# Tuning a minibinder against a Rhodospirillales Smr/MutS family protein

The target is an Smr/MutS family protein from Rhodospirillales.

Target sequence: MGESAGIDKRTHDRFRRGRMAIDGRLDLHGMTRERAHQALALFLHRAYERGARCVLVVTGKGTGREGGGVLRRDVPLWLNQAGLRGLVLSFTHAQIRDGGEGALYVLVRRRREGREGSASGSGPGRGSGRARGR

Starting binder sequence: MKKKRELVAELLDELMKEGGALVIPGEPTEEELEENLKEIRELLGIDPDLPIVPVQIYTDDGQSFALVTFGSDKLKAVFSVLEELEEEEEEEQ

Predicted structure:
Amino acid sequence: MGESAGIDKRTHDRFRRGRMAIDGRLDLHGMTRERAHQALALFLHRAYERGARCVLVVTGKGTGREGGGVLRRDVPLWLNQAGLRGLVLSFTHAQIRDGGEGALYVLVRRRREGREGSASGSGPGRGSGRARGR
Amino acid sequence: MKKKRELVAELLDELMKEGGALVIPGEPTEEELEENLKEIRELLGIDPDLPIVPVQIYTDDGQSFALVTFGSDKLKAVFSVLEELEEEEEEEQ
């Protein structure tokens, strides 16, 4: 069981591409730090709203270069900060075929129906449209 | 400070590199962590019987997150990286 999980990551990779596909991709490489932060925030909010489960965020490897290395280091910090961490279930480096250390798999929190659209919940949403205060 | 921020970034990078450690942001309660781990196991296809022991980490710059690995050998690697980064932090201070 544990051996399968650790050794079978190539099998998991093929299996996941067939079942839990990357639901969205954001390429931040080459962006300034400020632009990348804004793009990431917008991207994750949209992913959360549409129910995406796993998204790929490309930061670039940043082997000593200014912009690239900064994003590889800063994006994990941003995902952990209060502005974004409420949307994030988990994150880790992508597999080699998806960018390796220059990219992250970000597991996005599910919109809970009991939170906005389920019965019994307080604060039933409007449903259609984009407006979502709060 | 800026250097502490860089050390936290290096910590995250090394731990994710060391065998696919997953980061769960924040300070989940025990119930939230259990729910999060269940969802993570489902999304990643991790054996529900595989022991996963999360390690809660607090950094000096006020960040907190849980690290999730599978297997006790991965936990040892996590602790080794944390010790190395603490030594680097002392060197910088």
């Amino acid at each position: 069981m544990g051996e399968s999980a650790g050794i079978d990551k190539r099998t998991h990779d093929r299996f996941r591409r067939g079942r839990m596909a990357i639901d969205g991709r954001l390429d931040l490489h080459g962006m300034t730090r400020e632009r990348a932060h804004q793009a990431l925030a917008l991207f994750l909010h949209r992913a959360y709203e549409r129910g995406a489960r796993c998204v790929l965020v490309v930061t670039g490897k940043g082997t000593g270069r200014e912009g690239g290395g900064v994003l590889r280091r800063d994006v994990p910090l941003w995902l952990n900060q209060a502005g974004l961490r409420g949307l994030v279930l988990s994150f880790t480096h992508a597999q080699i075929r998806d960018g390796g250390e220059g990219a992250l798999y970000v597991l996005v929190r599910r919109r809970r129906e009991g939170r906005e659209g389920s019965a019994s919940g307080s604060g039933p949403g409007r449903g259609s449209g984009r407006a979502r205060g709060r | 400070m800026k250097k502490k921020r860089e050390l936290v970034a290096e910590l995250l990078d090394e731990l994710m590199k060391e065998g696919g450690a997953l980061v769960i942001p924040g300070e989940p309660t025990e119930e939230e962590l259990e729910e999060n781990l269940k969802e993570i196991r489902e999304l990643l296809g991790i054996d529900p019987d595989l022991p996963i022991v999360p390690v809660q980490i607090y950094t000096d710059d006020g960040q907190s997150f849980a690290l999730v690995t599978f297997g006790s050998d991965k936990l040892k690697a996590v602790f080794s990286v944390l010790e190395e980064l603490e030594e680097e932090e002392e060197e910088e201070q």

None of these binders has been made or assayed; the structures and binding effects are all computed predictions.

## Mutant 1: L44E+Q63Y

The predicted affinity of L44E+Q63Y trails that of the template, meaning the best design so far, here the starting one. Binder Leu44, in helix 2, rests against target Met20 and Leu107. Glutamate keeps those neighbors, probably at the cost of putting a charge on a greasy patch. In binder strand 3, Tyr63 still touches target Asn80 but lacks the hydrogen bond Gln63 makes to it. The backbone hydrogen bond from binder Val23 to target Ser90 also disappears.

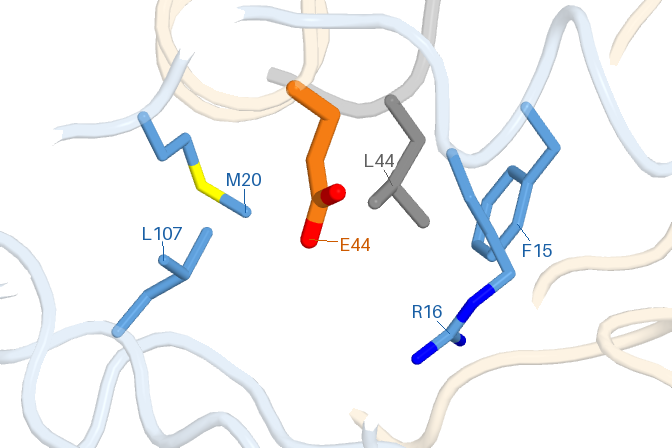
L44E near target Phe15, Arg16, Met20 and Leu107, with the old side chain gray, the new one orange and target residues blue. In every panel, a dashed line is a polar contact in that particular model; the text follows the consensus of the predictions, so the two can differ.

## Mutant 2: A9M+I24N

The A9M+I24N mutant is expected to bind more weakly than the template. Binder Ala9, in helix 1, sits against target Arg73 and Leu77, while binder Ile24, in strand 1, only grazes target Leu89 and Ser90. The mutant cannot be placed reliably, so its contacts are unknown. Methionine may crowd the helix contact, or asparagine may destabilize the strand.

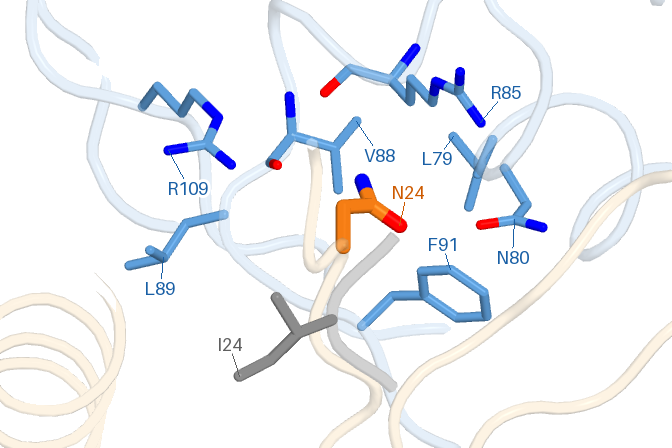
I24N, overlaid on the template's pose, with target residues including Asn80, Leu89 and Phe91.

## Mutant 3: A9N+F65R

Modeling suggests that, with A9N+F65R, the binder loses affinity. In the template, Ala9 meets target Arg73 and Leu77, and Phe65, in strand 3, lies against target Asn80. No dependable binding mode emerges for the mutant. Both mutations replace a nonpolar contact with a group that is costly to strip of water, so either could be responsible.

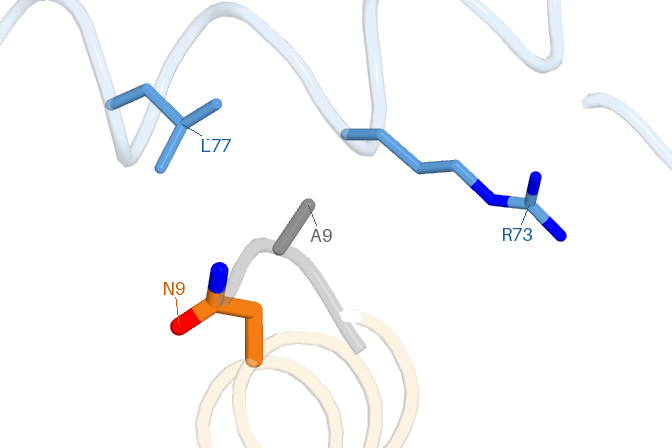
A9N, superimposed on the template's pose, beside target Arg73 and Leu77.

## Mutant 4: N36M+I40G

Placed in the template, N36M+I40G seems highly unfavorable to predicted binding. In binder helix 2, Asn36 touches target Leu89 and hydrogen-bonds to target Arg109, while Ile40 covers target Leu89 and Ser90. The mutant's placement is uncertain, but methionine cannot reproduce that hydrogen bond, and glycine both removes a hydrophobic side chain and tends to loosen helices.

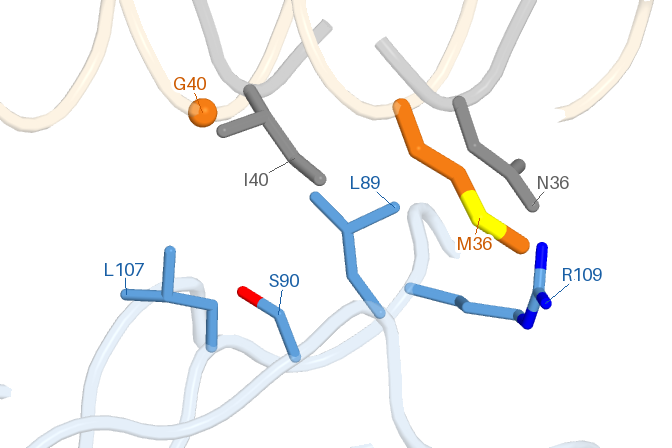
N36M+I40G with target Leu89, Ser90, Leu107 and Arg109.

## Mutant 5: V23I+L43M

Assessed for target binding, V23I+L43M is predicted to bind less strongly than the template. Binder Val23, in strand 1, pairs backbone to backbone with target Phe91, leans on that residue, and hydrogen-bonds to target Ser90. Binder Leu43, in helix 2, contacts target Arg53. Although both mutations are conservative, no trustworthy complex results, which suggests that shape matters at one or both sites.

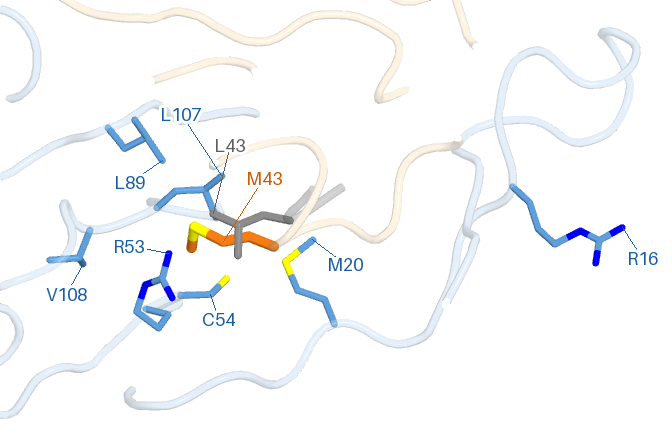
L43M among target residues including Met20, Arg53, Leu89 and Leu107.

## Mutant 6: V8D+F65Y

The computed affinity of V8D+F65Y roughly equals that of the template, which stays unchanged. In binder helix 1, Asp8 gives up the contact Val8 makes with target Leu77. Binder Tyr65 lies against target Asn80 as phenylalanine does. Binder Arg5 is no longer near the like charge of target Arg33, and binder Val23 loses its bond to target Ser90. These changes may be minor or may cancel.

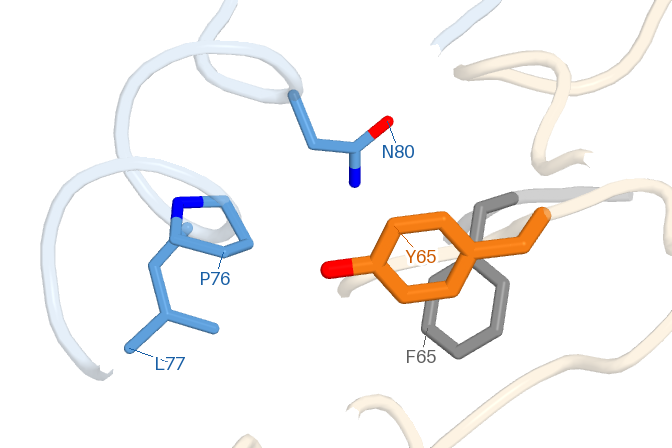
F65Y beside target Pro76, Leu77 and Asn80.

## Mutant 7: G19Q+E89V

The G19Q+E89V mutant is expected to bind more strongly than the template, and it becomes the new one. Neither binder position, in helices 1 and 3 respectively, touches the target consistently before or after, and the bond from binder Val23 to target Ser90 is lost. The contacts therefore do not explain the gain. Replacing glycine might steady helix 1, but that is a guess.

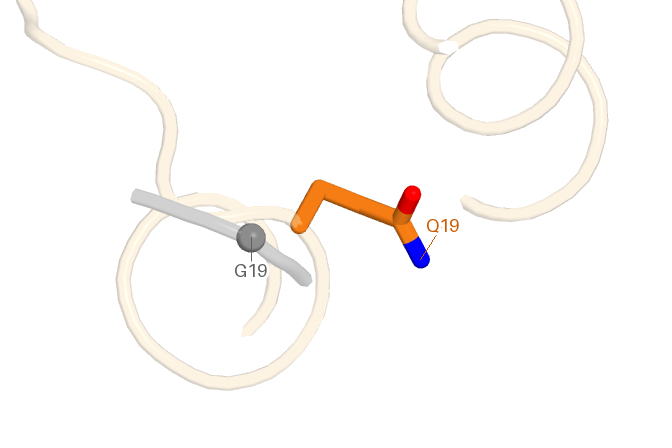
G19Q, with no target residue near enough to draw.

## Mutant 8: K17R+Q63L

Modeling suggests that, with K17R+Q63L, the binder gains affinity, so both mutations join the template. In binder helix 1, Lys17 touches target Glu101 and sits near the like charge of target Arg72. Arginine keeps both relationships and adds a salt bridge to Glu101, plausibly helped by its broad guanidinium group. Binder Leu63 trades a hydrogen bond to target Asn80 for simple packing, and binder Val23 regains its bond to target Ser90. Neither mutation can be credited alone.

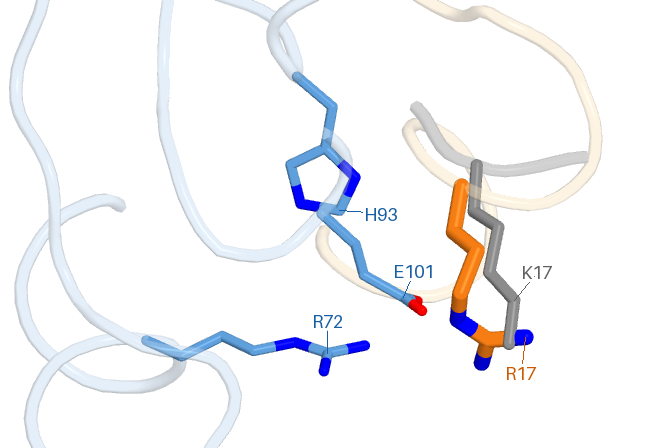
K17R with target Arg72, His93 and Glu101.

## Mutant 9: V23Q+S72G

Introduced into the template, V23Q+S72G appears very unfavorable to modeled binding. Binder Val23 holds strand 1 against target Ser90 and Phe91, whereas binder Ser72, in helix 3, has no lasting target contact. The mutant finds no convincing docking position. A flexible, polar glutamine may suit the strand pairing poorly, though glycine could also weaken its helix.

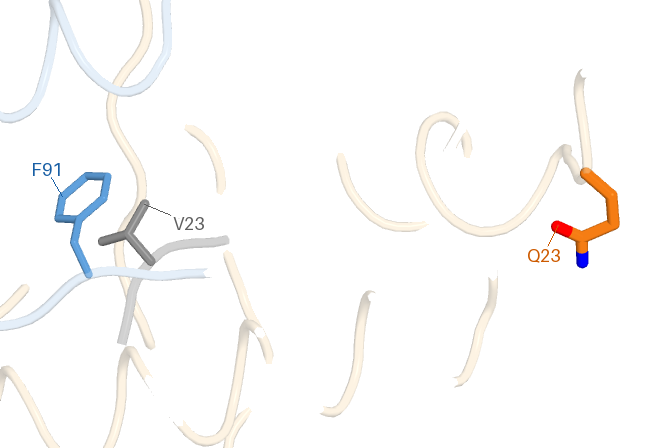
V23Q, laid over the template's pose, next to target Phe91.

## Mutant 10: L44W+S64H

As for target binding, L44W+S64H is computed to bind less strongly than the template. Binder Trp44 keeps leucine's contacts with target Met20 and Leu107 and also reaches Thr92 and Tyr105. In binder strand 3, Ser64 brushes target Asn80 and Arg85, and histidine brushes only Asn80. The whole binder shifts, perhaps to accommodate the indole ring, so touching more residues need not mean fitting better.

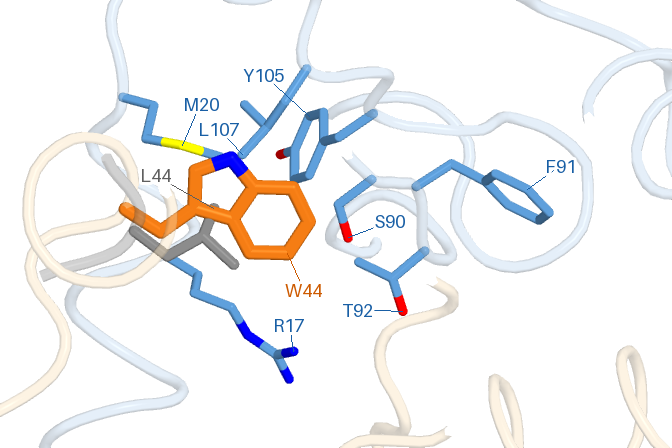
L44W among target residues including Met20, Thr92, Tyr105 and Leu107.

## Mutant 11: R17Y+V23T

The predicted affinity of R17Y+V23T falls far below that of the template. No reliable arrangement is found, so the explanation rests on the old contacts. Tyrosine cannot supply the salt bridge from binder Arg17 to target Glu101. Threonine resembles binder Val23 in shape, but would bring a hydroxyl to the hydrophobic contact with target Phe91.

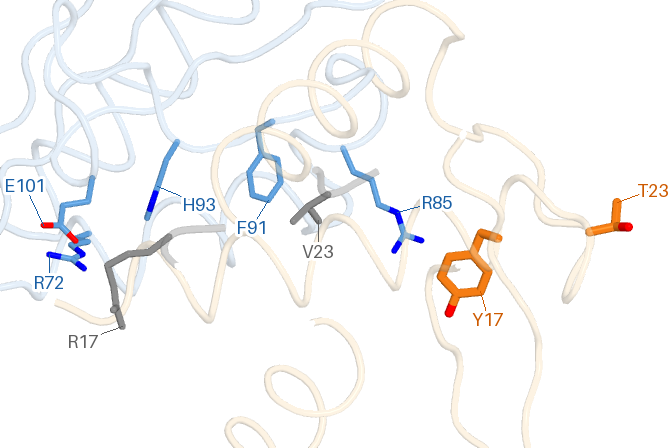
R17Y+V23T, overlaid on the template's pose, with target Arg72, Arg85, Phe91, His93 and Glu101.

## Mutant 12: V23I+I24F

The V23I+I24F mutant is expected to show weaker binding than the template. Binder Ile23 preserves valine's hydrogen bonds to target Ser90 and Phe91 and its packing against Phe91. Binder Phe24 settles on target Ser90, which Ile24 only skims. These contacts leave the loss unexplained, although extra bulk may strain the paired strand.

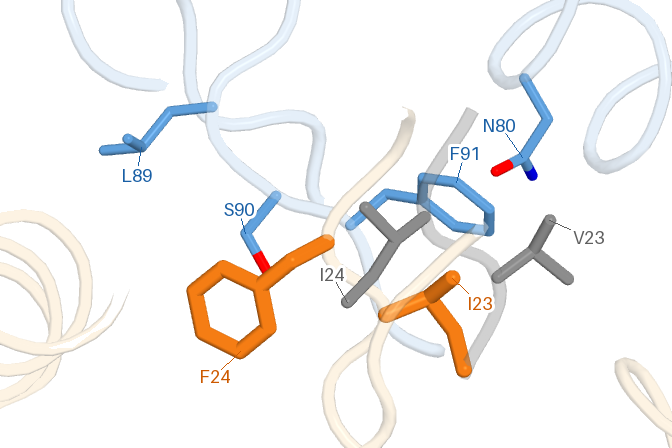
V23I+I24F with target Asn80, Leu89, Ser90 and Phe91.

## Mutant 13: A9Q+L63A

Modeling suggests that, with A9Q+L63A, the binder loses a great deal of affinity. Binder Ala9 nestles against target Arg73 and Leu77, yet the longer Gln9 makes no persistent target contact. Trimming binder Leu63 to alanine leaves only a faint touch on target Asn80. Two contacts along one stretch of the target weaken together, which plausibly accounts for the drop.

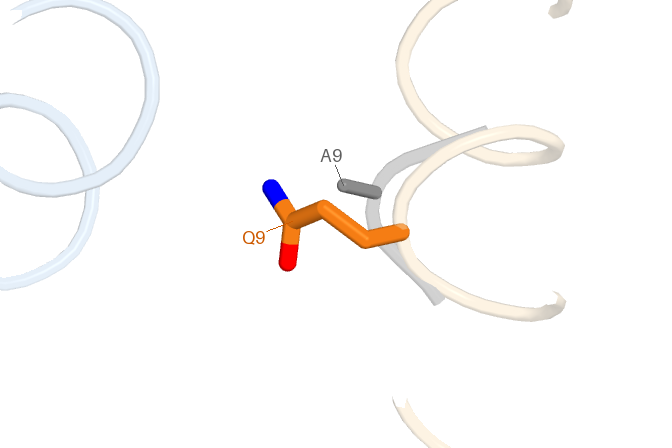
A9Q, with the old binder laid onto the new pose and no target residue near enough to draw.

## Mutant 14: A9S+F65A

In the template, A9S+F65A seems strongly unfavorable to predicted binding. Binder Ser9 retains alanine's contacts with target Arg73 and Leu77 and adds a hydrogen bond to the Arg73 backbone. Binder Ala65, however, hardly reaches target Asn80. New contacts from binder Leu44 and Leu50 to target Phe15 and Ile7, respectively, do not compensate. Losing the aromatic ring is the likelier cause, though serine is not cleared.

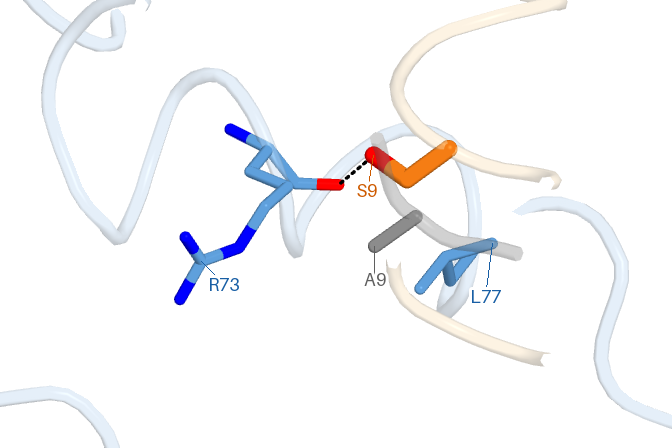
A9S beside target Arg73 and Leu77.

## Mutant 15: D13Y+M16S

Evaluated against the target, D13Y+M16S is predicted to bind far less strongly than the template. In binder helix 1, Asp13 forms a salt bridge with target Arg72 and a hydrogen bond to target His93. Tyrosine touches both and hydrogen-bonds to Arg72, but has no charge. Binder Met16 spans target Phe91, Thr92, His93 and Leu104, whereas serine scarcely reaches Thr92 and His93. Losing both charge pairing and broad packing probably outweighs the new contacts from binder Leu22 and Leu44 to target Phe15.

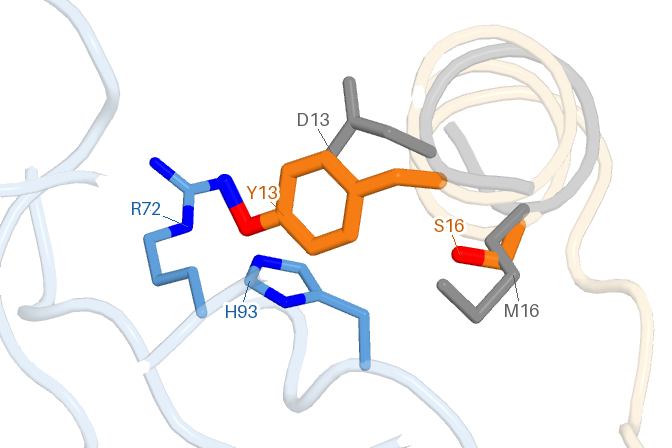
D13Y+M16S near target Arg72 and His93, with the old binder laid onto the new pose.

## Mutant 16: V8I+G20S

The modeled affinity of V8I+G20S trails that of the template. Binder Ile8 engages target Leu77 more fully than valine does, and binder loop position 20 has no regular target contact either way. The binder shifts, however: its Leu44 picks up target Phe15, while its Pro25 and Phe65 leave target Phe91 and Asn80, respectively. Added bulk or a less flexible loop could drive that movement.

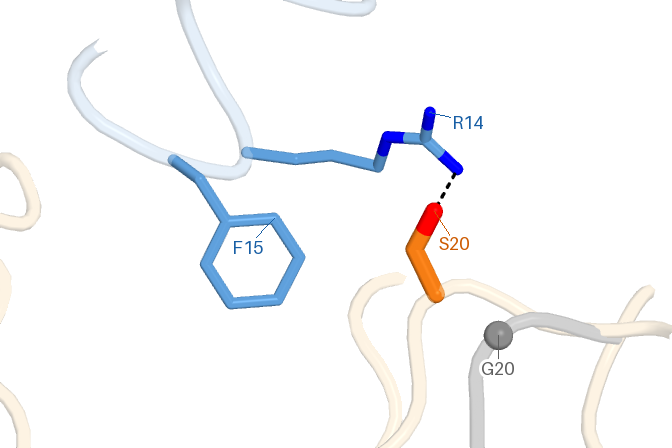
G20S with target Arg14 and Phe15.

## Mutant 17: I52T+S72G

The I52T+S72G mutant is expected to bind more strongly than the template, and both mutations are carried forward. Neither binder position 52, in a loop, nor 72, in helix 3, holds a target contact before or after, so the interface offers no explanation. Since S72G is tolerated here, V23Q becomes the stronger suspect in mutant 9.

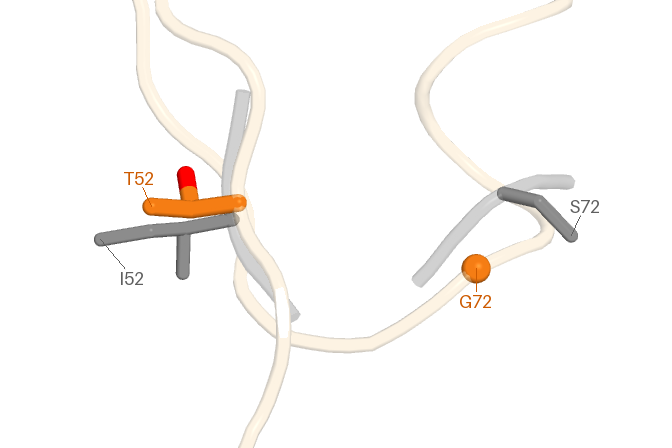
I52T+S72G, with the old binder laid onto the new pose and no target residue within drawing range.

## Mutant 18: V23Q+L43I

Modeling suggests that, with V23Q+L43I, the binder's affinity falls sharply. The template's Val23 pairs with target Phe91, and its Leu43 rests on target Arg53; the mutant has no well-defined position on the target. Glutamine at 23 again accompanies a large loss, implicating it further, although a beta-branched isoleucine in helix 2 may contribute.

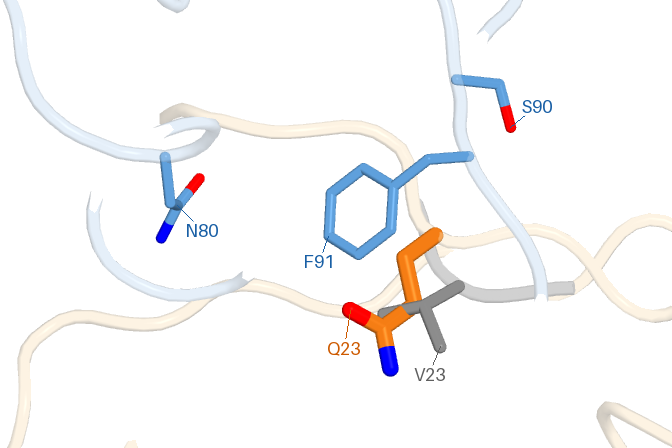
V23Q with target Asn80, Ser90 and Phe91.

## Mutant 19: L63N+D73E

Assessed for target binding, L63N+D73E is predicted to bind about as strongly as the template, which is retained. Binder Leu63 now lies against target Leu77, and asparagine instead hydrogen-bonds to target Arg85. Binder position 73, in helix 3, stays out of steady contact. Binder Leu43, Leu44 and Ile46 gain packing, while polar links to target Arg73, His93 and Arg109 are lost, apparently an even exchange.

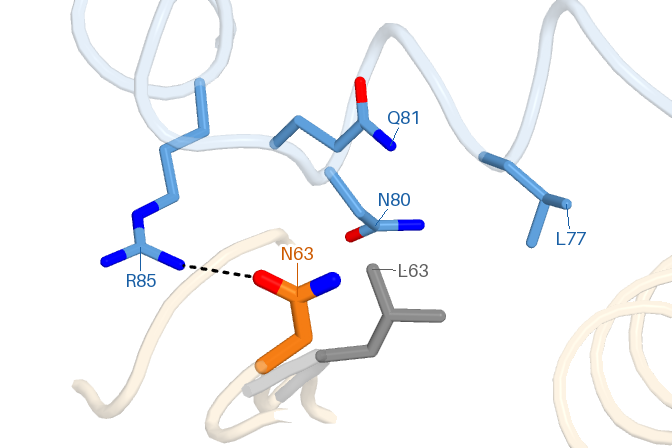
L63N with target Leu77, Asn80, Gln81 and Arg85.

## The final design and what the target wants

The best design is mutant 17, which carries K17R+G19Q+I52T+Q63L+S72G+E89V. It is predicted to bind far better than the starting design, and its interface is modeled with confidence.

Final binder sequence: MKKKRELVAELLDELMREQGALVIPGEPTEEELEENLKEIRELLGIDPDLPTVPVQIYTDDGLSFALVTFGGDKLKAVFSVLEELEEEVEEEQ

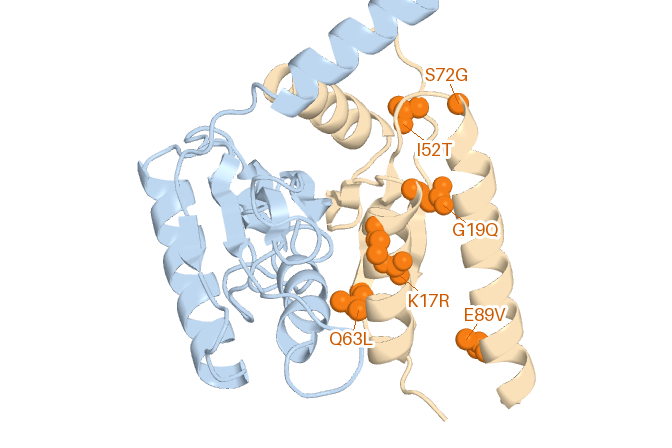
The final complex, with the target pale blue, the binder pale orange and side chains that differ from the start as orange spheres.

Because the mutations come in pairs, preferences at single positions are inferences. Most consistently, the predictions favor a binder strand paired with target Phe91, with a compact, hydrophobic valine at position 23. Every mutant with isoleucine, threonine or glutamine there fares worse.

On binder helix 1, they favor a small Ala9 against target Arg73 and Leu77, an acidic Asp13 facing target Arg72 and His93, and a long, nonpolar Met16 reaching target Phe91 and Leu104. Binder Arg17 belongs to a favorable pair, although in the final model it touches target Glu101 without the salt bridge.

On binder helix 2, they favor keeping Asn36 for target Arg109, and aliphatic Ile40, Leu43 and Leu44 over target Leu89, Arg53, Met20 and Leu107. Negative charge or great bulk at binder position 44 looks best avoided. On binder strand 3, an aromatic ring at 65, phenylalanine or tyrosine, suits target Asn80, while 63 appears to accept leucine or asparagine. Alanine at either site accompanies a large predicted loss.

Four retained mutations make no steady target contact. The predictions thus favor preserving the central contacts, without enlarging or stripping them, while exploring the interface edge and the rest of the scaffold.